Antibody Fv variants against a Eubacteriales sigma-70 region 2 protein

A glutamine on one of the target's helices touches both chains of the starting antibody Fv, in a site that mixes aromatic and aliphatic side chains with acidic ones. The target is an RNA polymerase sigma-70 region 2 domain-containing protein from Eubacteriales. All structures and outcomes here are computed predictions, and nothing has been measured in a lab.

Target sequence: MLKEKVARAIRQLKKGKTEYFDEIYDLTRASVYYVIHGVLKDNYLVEDAMQETYVAFLNSIAKIDDEQNPLSYLLQIAKNKALDEARRMTRAAGANIDDVEIATSDVTVSDLPLLEHARQNLSDDEFRILELTTIYGYRRVEVAKMLGEPISTINWKYNKIIKKVKTFYGEVYNEK

Starting Fv: VH: QVQLQQSGAELVKPGASVKLSCKASGYTFTSYIMNWVRQRPEQGLEWIGWINPFYGNTQYNEKFKGKATLTTDTSSSTAYMQLSRLTSEDSAVYFCARDRFLFSMAYWGQGTLVTVSA VL: DIVMTQSPATLSVTPGDRVSLSCRASQSVDLLVHWYQQKSHESPRLLIKYAKLLQSGIPSRFSGSGSGSDFTLSINSVEPEDVGVYYCQNSKGQRFTFGAGTKLELK

This is the structural model for those sequences.
């Protein structure tokens, strides 16, 4: 699973095997980008916030608990960096900023149109299950606990969601 | 494996324009920023700019604004750089380089020699 | 723009020497410095990213250190194939600048 792959790579990075940072980046960059883009719409600011996110992650690597969900930790850094930038822009412009429900994923940058399509075409309930399983990397049993629903219900919903997402893939990338 | 294949050498006259290409393979083209770097004879490296193939947004070194124009064709996984109003100062090797990790350039094309001569 | 100052301009070495190449940024760039090696008639090769992280496939005799504005590339025991020019590059603010390079040559 994504969170397990990230945790393993972080353990190796803590041991000084610096090539595992590349693996962490490859596994997480789409999710980090998605979280930041959900807050900052200016692509130049998104790229800056991504850079700051991974720098902050590297500066804190020794403190990261690789036995907890370290992907969630990285995504929290990303959200905080994006919100900090949005607040600076709001003060300068005098505008209000809506709270943005974050959505992160193990997808590449090229999968962002698919994720946005899913957000618009799934119910809030369905999208939250997709987000928790596919983006945040939780197991379905963990999602059942988090949402207070039976595991059988989550399994049924998950299977239905995945079928819908396969349809979205054709609509976003191939019309025919 | 990641490969960046650049177009062949160009010999051009002052005042002309040239369009250089960088064909990418072995990865999802739209997932990575493409950089362009100049190296004049016996000189160091100069960053020209980058383009994000997914969004089409760009960033340029101020020195190259108005000189270089970056574009991509996602259907052919090819990045382009047009250099305009060429002078002898533009004679150089031009590299494309793929961003590996937030603007660290892990993969480089072989370079394209541009010679501007009267 | 951020100016990257490399020193020395040229370093003459004997195989087996331990060497250090300096790169100074005109303002703080945190860890946003990357190191490249360019051999004669070749494309540059990424050695170190984010000041300290060794690129995959690069020999372990190469290492990087520093943060903020003062950075060092170290070669623990120079080998003849290490001859070339070494560049540092800052990436802060999505605007890049390269240092002028340090030429490493054999005595």
């Amino acid at each position: 699973m994504l969170k397990e792959k990230v945790a393993r790579a972080i353990r190796q990075l803590k041991k000084g095997k610096t090539e595992y940072f590349d693996e962490i980046y490859d596994l997480t960059r789409a999710s980090v980008y998605y979280v930041i883009h959900g807050v900052l719409k200016d692509n130049y600011l998104v790229e800056d916030a991504m850079q700051e996110t991974y720098v902050a992650f590297l500066n804190s690597i020794a403190k990261i608990d690789d036995e907890q969900n370290p992907l969630s930790y990285l995504l929290q850094i990303a959200k905080n960096k994006a919100l900090d930038e949005a607040r600076r822009m709001t003060r300068a412009a005098g505008a209000n900023i809506d709270d943005v429900e974050i959505a992160t994923s193990d997808v590449t940058v090229s999968d962002l149109p698919l994720l946005e399509h899913a957000r618009q075409n799934l119910s809030d309930d369905e999208f939250r299950i997709l987000e928790l399983t596919t983006i945040y990397g939780y197991r379905r049993v963990e999602v059942a606990k988090m949402l207070g629903e039976p595991i059988s219900t989550i399994n049924w919903k998950y299977n239905k969601i995945i079928k819908k997402v396969k349809t979205f893939y054709g609509e976003v990338y191939n019309e025919k | 494996q990641v490969q960046l294949q650049q177009s062949g050498a160009e010999l051009v006259k002052p005042g002309a324009s040239v369009k250089l290409s960088c064909k990418a393979s072995g990865y999802t083209f739209t997932s990575y920023i493409m950089n362009w770097v100049r190296q004049r004879p016996e000189q160091g490296l100069e960053w020209i700019g980058w383009i994000n193939p997914f969004y089409g947004n760009t960033q340029y070194n101020e020195k190259f604004k108005g000189k270089a124009t970056l574009t991509t064709d996602t259907s052919s996984s090819t990045a382009y750089m047009q250099l305009s109003r060429l002078t002898s100062e533009d004679s150089a090797v031009y590299f494309c380089a793929r961003d590996r990790f937030l603007f660290s350039m892990a993969y480089w094309g072989q370079g394209t020699l541009v010679t501007v001569s009267a | 723009d951020i100016v990257m100052t490399q020193s020395p301009a040229t370093l003459s070495v004997t195989p087996g020497d331990r060497v250090s190449l300096s790169c100074r940024a005109s303002q703080s760039v945190d860890l946003l410095v990357h190191w490249y090696q360019q051999k004669s008639h070749e494309s540059p090769r990424l050695l170190i990213k984010y000041a300290k992280l060794l690129q995959s496939g690069i020999p372990s005799r190469f290492s990087g250190s520093g943060s903020g504005s003062d950075f060092t590339l170290s070669i623990n025991s120079v080998e003849p194939e290490d001859v070339g020019v070494y560049y540092c590059q800052n990436s802060k603010g999505q605007r890049f600048t390269f240092g002028a390079g340090t030429k490493l040559e054999l005595k």

Numbering is sequential along each chain and follows no antibody scheme. Antibody residues are marked heavy or light, and unmarked residues, such as that glutamine, Gln51, are the target's. Each variant is compared with the parent sequence, the best design up to that point.

Heavy Tyr55Leu replaces a CDR-H2 tyrosine that hydrogen-bonds to Tyr33 and lies against it and Asn43. Predicted binding is unchanged, and the parent sequence stays. Leucine keeps only Asn43, suggesting that the Tyr33 contact adds little here.

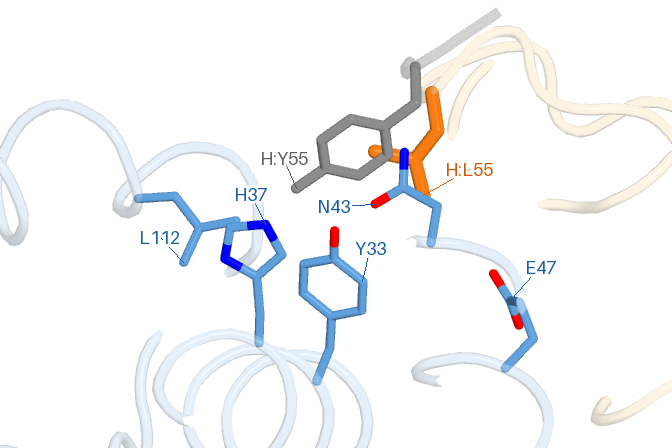
Heavy Tyr55Leu near Tyr33, Asn43 and Glu47, with the old side chain gray, the new one orange and target residues blue. These views use one predicted model apiece and draw its polar contacts as dashes; the text goes by what most predictions agree on, which may be fewer bonds.

Light Ser91Ala alters a CDR-L3 serine whose backbone and side chain both hydrogen-bond to Gln51. The variant is about as likely to bind, by the model, and is not kept. The backbone bond survives, and a new one from light Gly93 to Gln51 may offset the missing hydroxyl.

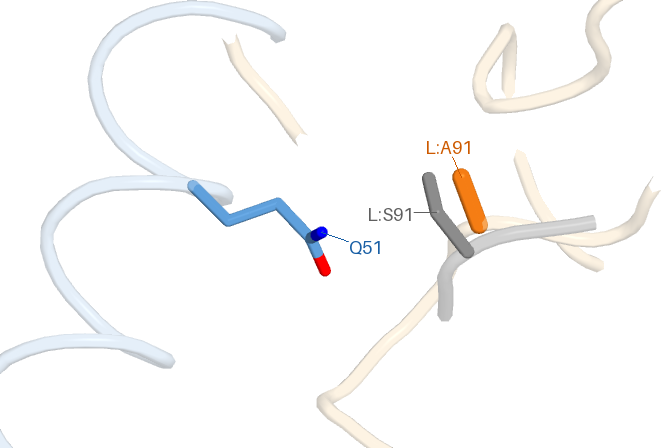
Light Ser91Ala beside Gln51.

Heavy Phe101Gly removes a CDR-H3 ring that rests on Phe21 and Tyr25. Predicted binding is greatly improved, and this becomes the parent sequence. Glycine only grazes Tyr25, so contacts do not explain the gain. Less bulk or a freer backbone may let the loop settle better.

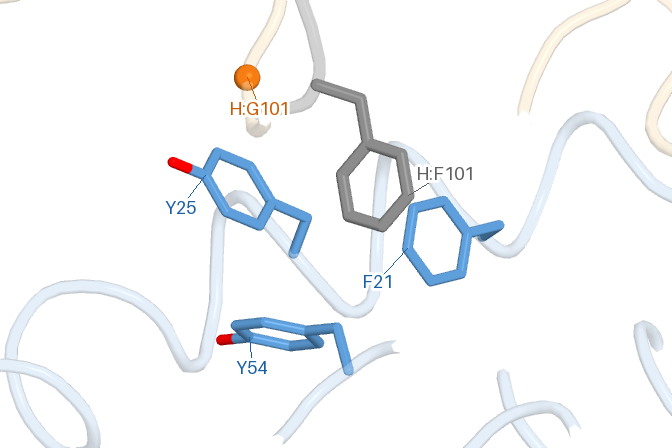
Heavy Phe101Gly with Phe21, Tyr25 and Tyr54.

Heavy Tyr55Asn + light Gly93Lys changes a tyrosine now lying against Asp106 and Val107, and a CDR-L3 glycine that skims Asp48 and Gln51. The variant is more likely to bind, by the model, and both changes carry forward. The asparagine brushes Asn43, the lysine touches as lightly as glycine did, and heavy Ser31 loses its backbone bond to Arg29. Positive charge may suit this acidic area, but neither change can be credited alone.

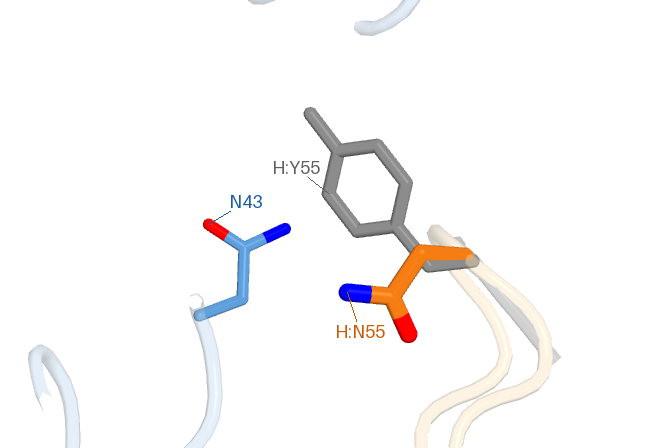
Heavy Tyr55Asn near Asn43, with the old binder laid onto the new pose.

Heavy Leu102Glu + heavy Phe103Asn makes two CDR-H3 residues polar. The leucine nestles among Phe21, Tyr25, Met50, Gln51 and Tyr54, and the phenylalanine leans on Gln51. Predicted binding is sharply reduced. Asparagine hydrogen-bonds to Gln51, but glutamate sits near Asp22, so lost hydrophobic packing and charge repulsion are plausible causes.

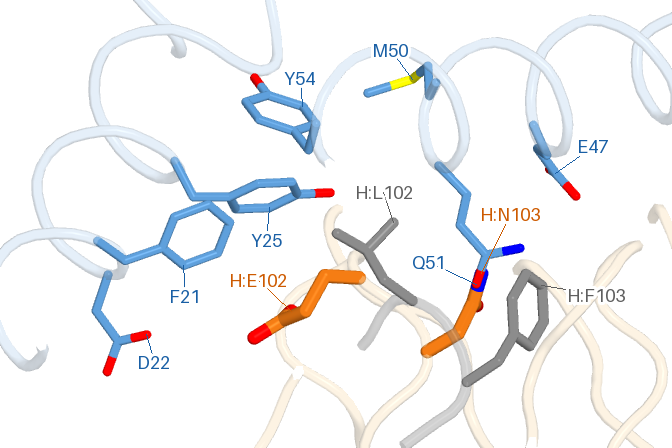
Heavy Leu102Glu + heavy Phe103Asn with Phe21, Asp22, Tyr25 and Gln51.

Heavy Tyr32Arg + heavy Leu102Pro replaces the same leucine and a CDR-H1 tyrosine that just reaches Arg29. By the model, this variant is far less likely to bind. The pose shifts, and arginine forms a salt bridge with Asp26 while pressing on the like-charged Arg29. Proline loses Phe21 and Tyr54 and may distort the loop. Either change could be responsible.

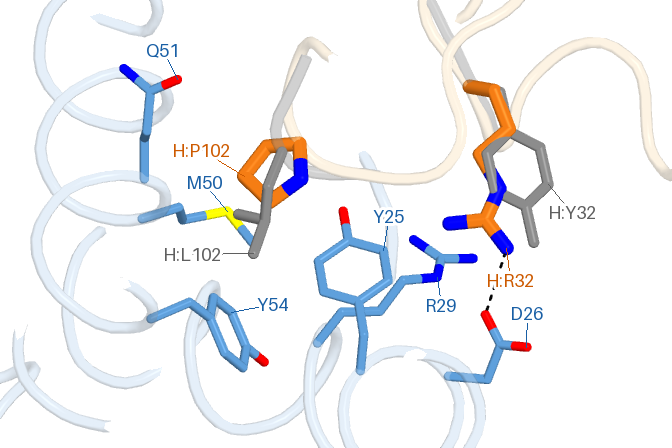
Heavy Tyr32Arg + heavy Leu102Pro with Tyr25, Asp26, Arg29 and Met50, the old binder laid onto the new pose.

Light Lys52Asn swaps a CDR-L2 lysine in faint contact with Thr18. Predicted binding is reduced. Asparagine touches Thr18 just as faintly, and light Ser91 loses its backbone bond to Gln51. The local contacts offer no clear reason.

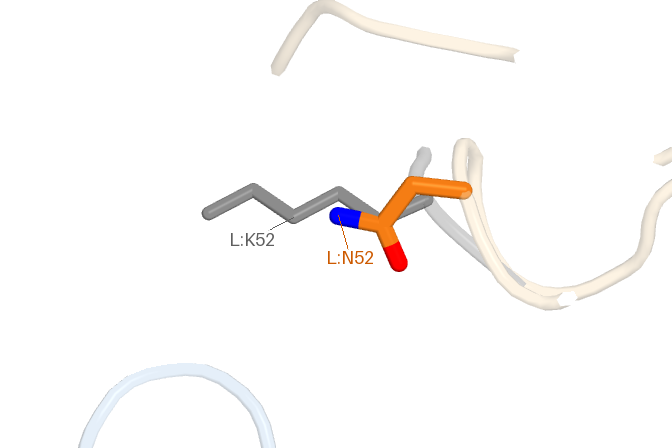
Light Lys52Asn, with no target residue close enough to draw.

Heavy Leu102Val shortens the side chain lodged among Phe21, Tyr25, Met50, Gln51 and Tyr54. The result is greatly reduced predicted binding. Valine holds only Tyr25 and Tyr54, and light Leu31 comes off Leu58. Being hydrophobic is apparently not enough here without leucine's reach and shape.

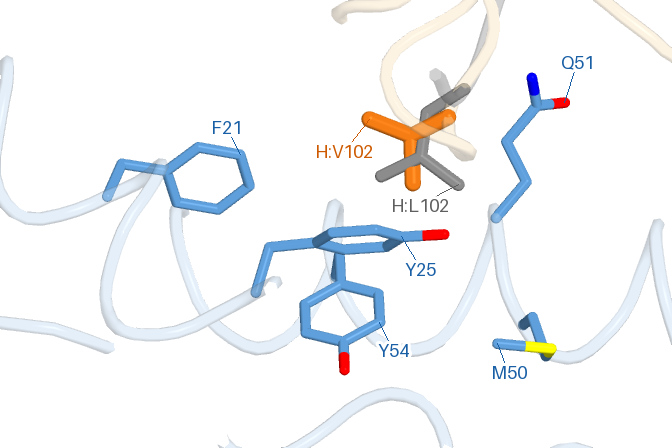
Heavy Leu102Val among Phe21, Tyr25, Met50, Gln51 and Tyr54.

Heavy Phe54Val + heavy Gly101Tyr changes a CDR-H2 ring with no consistent target contact and the glycine that grazes Tyr25. The model makes this variant less likely to bind. Valine finds no stable partner, while tyrosine rests on Tyr25. The earlier result with phenylalanine makes a ring at heavy position 101 the likelier cause.

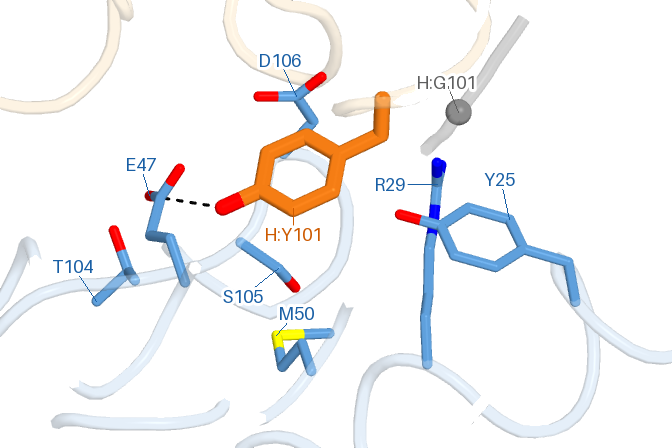
Heavy Gly101Tyr near Tyr25, Arg29 and Met50, with the old binder laid onto the new pose.

Heavy Phe54Gly removes that unengaged CDR-H2 ring altogether. Predicted binding is unchanged, and the parent sequence keeps phenylalanine. Glycine makes no lasting contact either, so the position seems to matter little in this pose.

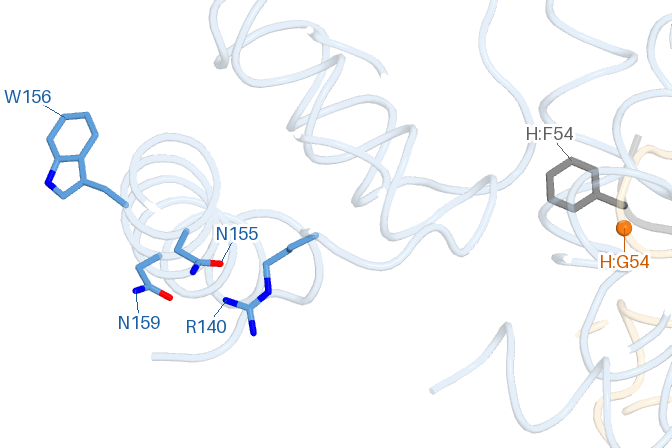
Heavy Phe54Gly with Arg140, Asn155, Trp156 and Asn159.

Light Gln94Ala trims a CDR-L3 glutamine that hydrogen-bonds to the Tyr44 backbone and lies along Glu47 and Asp48. Predicted binding is improved, giving a new parent sequence. Alanine sits against Asp48 and bonds to it through its backbone. The pose shifts: heavy Trp50 moves from Tyr44 to Glu47, which also gains packing from heavy Ile33 and a hydrogen bond from heavy Asn52. The smaller residue probably allows this reseating.

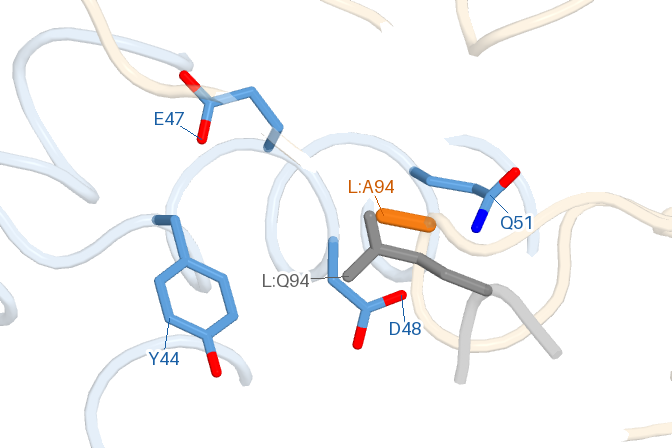
Light Gln94Ala with Tyr44, Glu47, Asp48 and Gln51.

Light Leu54Asn + light Ala94Lys replaces a CDR-L2 leucine that brushes Thr18 and the alanine on Asp48. The variant is much less likely to bind, by the model. Asparagine's backbone bonds to Thr18 and lysine bonds to the Tyr44 backbone, but heavy Ile33, heavy Asn55 and heavy Asn57 lose contacts with Glu47. A long side chain at light position 94 may undo the reseating, though the lysine is not tested alone.

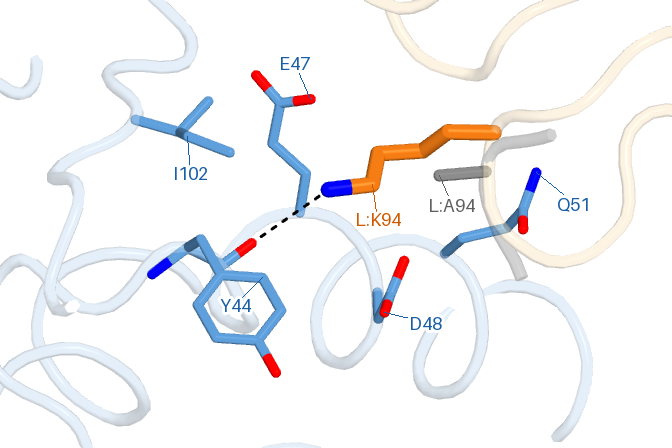
Light Ala94Lys with Tyr44, Glu47 and Asp48.

Light Leu31Glu + light Tyr50Glu puts acids in place of a CDR-L1 leucine touching Asn59 and a CDR-L2 tyrosine covering Phe21, Val55 and Leu58. Predicted binding is greatly reduced, and the model cannot place the Fv reliably. Negative charge probably suits neither this hydrophobic patch nor the acidic site around it.

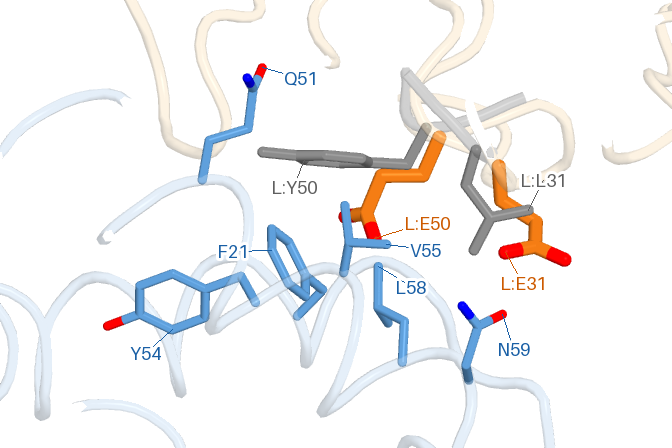
Light Leu31Glu + light Tyr50Glu laid onto the earlier design's pose, near Phe21, Val55, Leu58 and Asn59.

Heavy Asp99Val changes a CDR-H3 aspartate that scarcely meets Tyr25. Predicted binding is strongly reduced. Valine has no consistent target contact, and heavy Leu102 loses Tyr54. The aspartate may help shape the loop that presents that leucine.

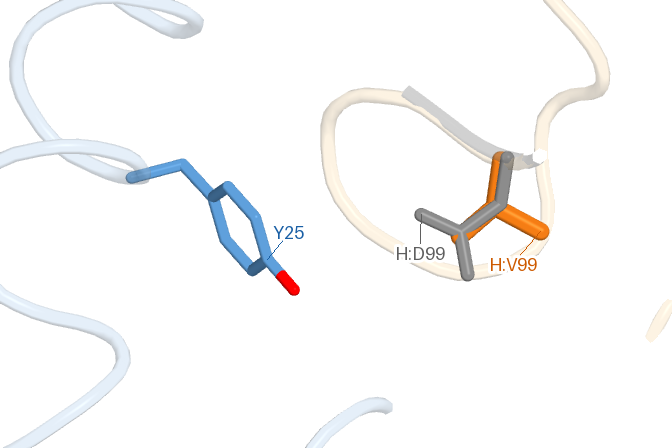
Heavy Asp99Val near Tyr25.

Light Tyr50Lys puts a positive charge where the ring covers Phe21, Val55 and Leu58. By the model, the Fv is far less likely to bind. Lysine keeps Leu58 and hydrogen-bonds to Asn59 but gives up Phe21 and Val55, and the heavy chain loses contacts with Glu47 and Tyr25. A thin, charged side chain seems a poor substitute for a broad ring.

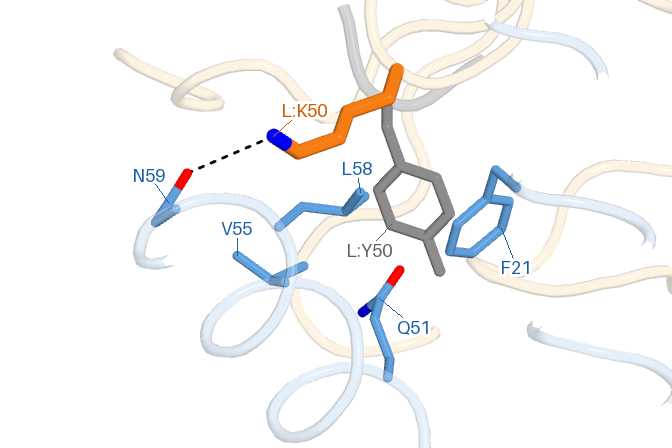
Light Tyr50Lys with Phe21, Val55, Leu58 and Asn59.

Heavy Phe103Lys + light Lys92Asn replaces a ring lying on Glu47 and Gln51 and a CDR-L3 lysine that skims Gln51. Predicted binding is much reduced. Both new residues keep those neighbors, and salt bridges form from heavy Lys103 to Asp48 and from light Lys93 to Glu52. However, heavy Asn57 loses packing with Glu47, as does light Ala94 with Asp48. The charge pairs may not make up for a poorer fit, and neither change is isolated.

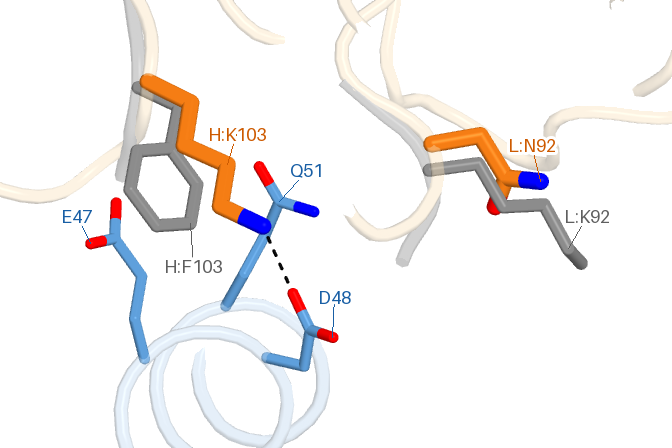
Heavy Phe103Lys + light Lys92Asn with Glu47, Asp48 and Gln51.

Heavy Tyr32Leu + light Lys93Asn changes a tyrosine now grazing Asp26 and the lysine that skims Asp48 and Gln51. This variant is less likely to bind, by the model. Leucine makes no stable contact, and asparagine keeps the lysine's faint ones. Losing positive charge near Asp48 could matter, but the contacts do not settle it.

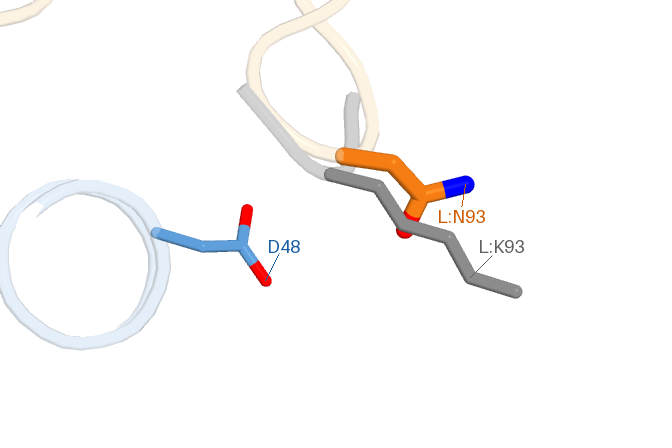
Light Lys93Asn beside Asp48.

The best design overall is heavy Tyr55Asn + heavy Phe101Gly + light Gly93Lys + light Gln94Ala. Its interface is modelled with confidence, and its predicted binding is greatly improved over the start.

Final Fv: VH: QVQLQQSGAELVKPGASVKLSCKASGYTFTSYIMNWVRQRPEQGLEWIGWINPFNGNTQYNEKFKGKATLTTDTSSSTAYMQLSRLTSEDSAVYFCARDRGLFSMAYWGQGTLVTVSA VL: DIVMTQSPATLSVTPGDRVSLSCRASQSVDLLVHWYQQKSHESPRLLIKYAKLLQSGIPSRFSGSGSGSDFTLSINSVEPEDVGVYYCQNSKKARFTFGAGTKLELK

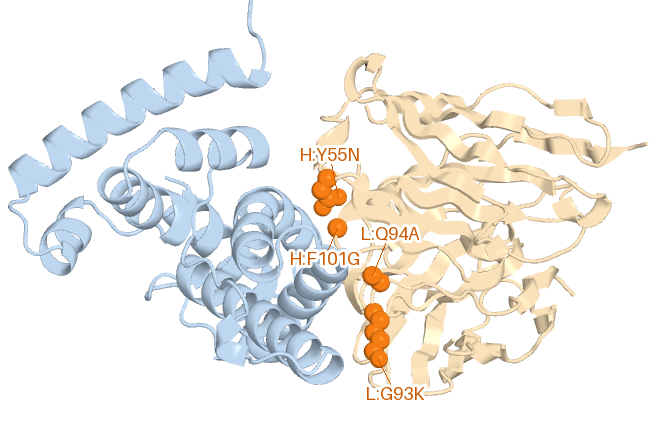
The final complex, with the target pale blue, the binder pale orange and side chains that differ from the start as orange spheres.

The predictions favor two hydrophobic anchors: leucine at heavy 102, reaching Phe21, Tyr25, Met50 and Tyr54, and tyrosine at light 50, covering Phe21, Val55 and Leu58. Around them, CDR-H2 asparagines hydrogen-bond to Glu47 and light Ser91 to Gln51, while heavy Arg100 and light Lys49, neither of them varied, pair with Asp26 and Asp22.

The model also prefers glycine at heavy 101, alanine at light 94, aspartate at heavy 99 and lysine at light 52, even where direct contact is slight. Phenylalanine at heavy 103 and lysine at light 93 look useful, though only paired changes support them. The predictions argue against shortening or charging the anchors, putting a ring at heavy 101 or a long side chain at light 94, and trading close packing for new salt bridges.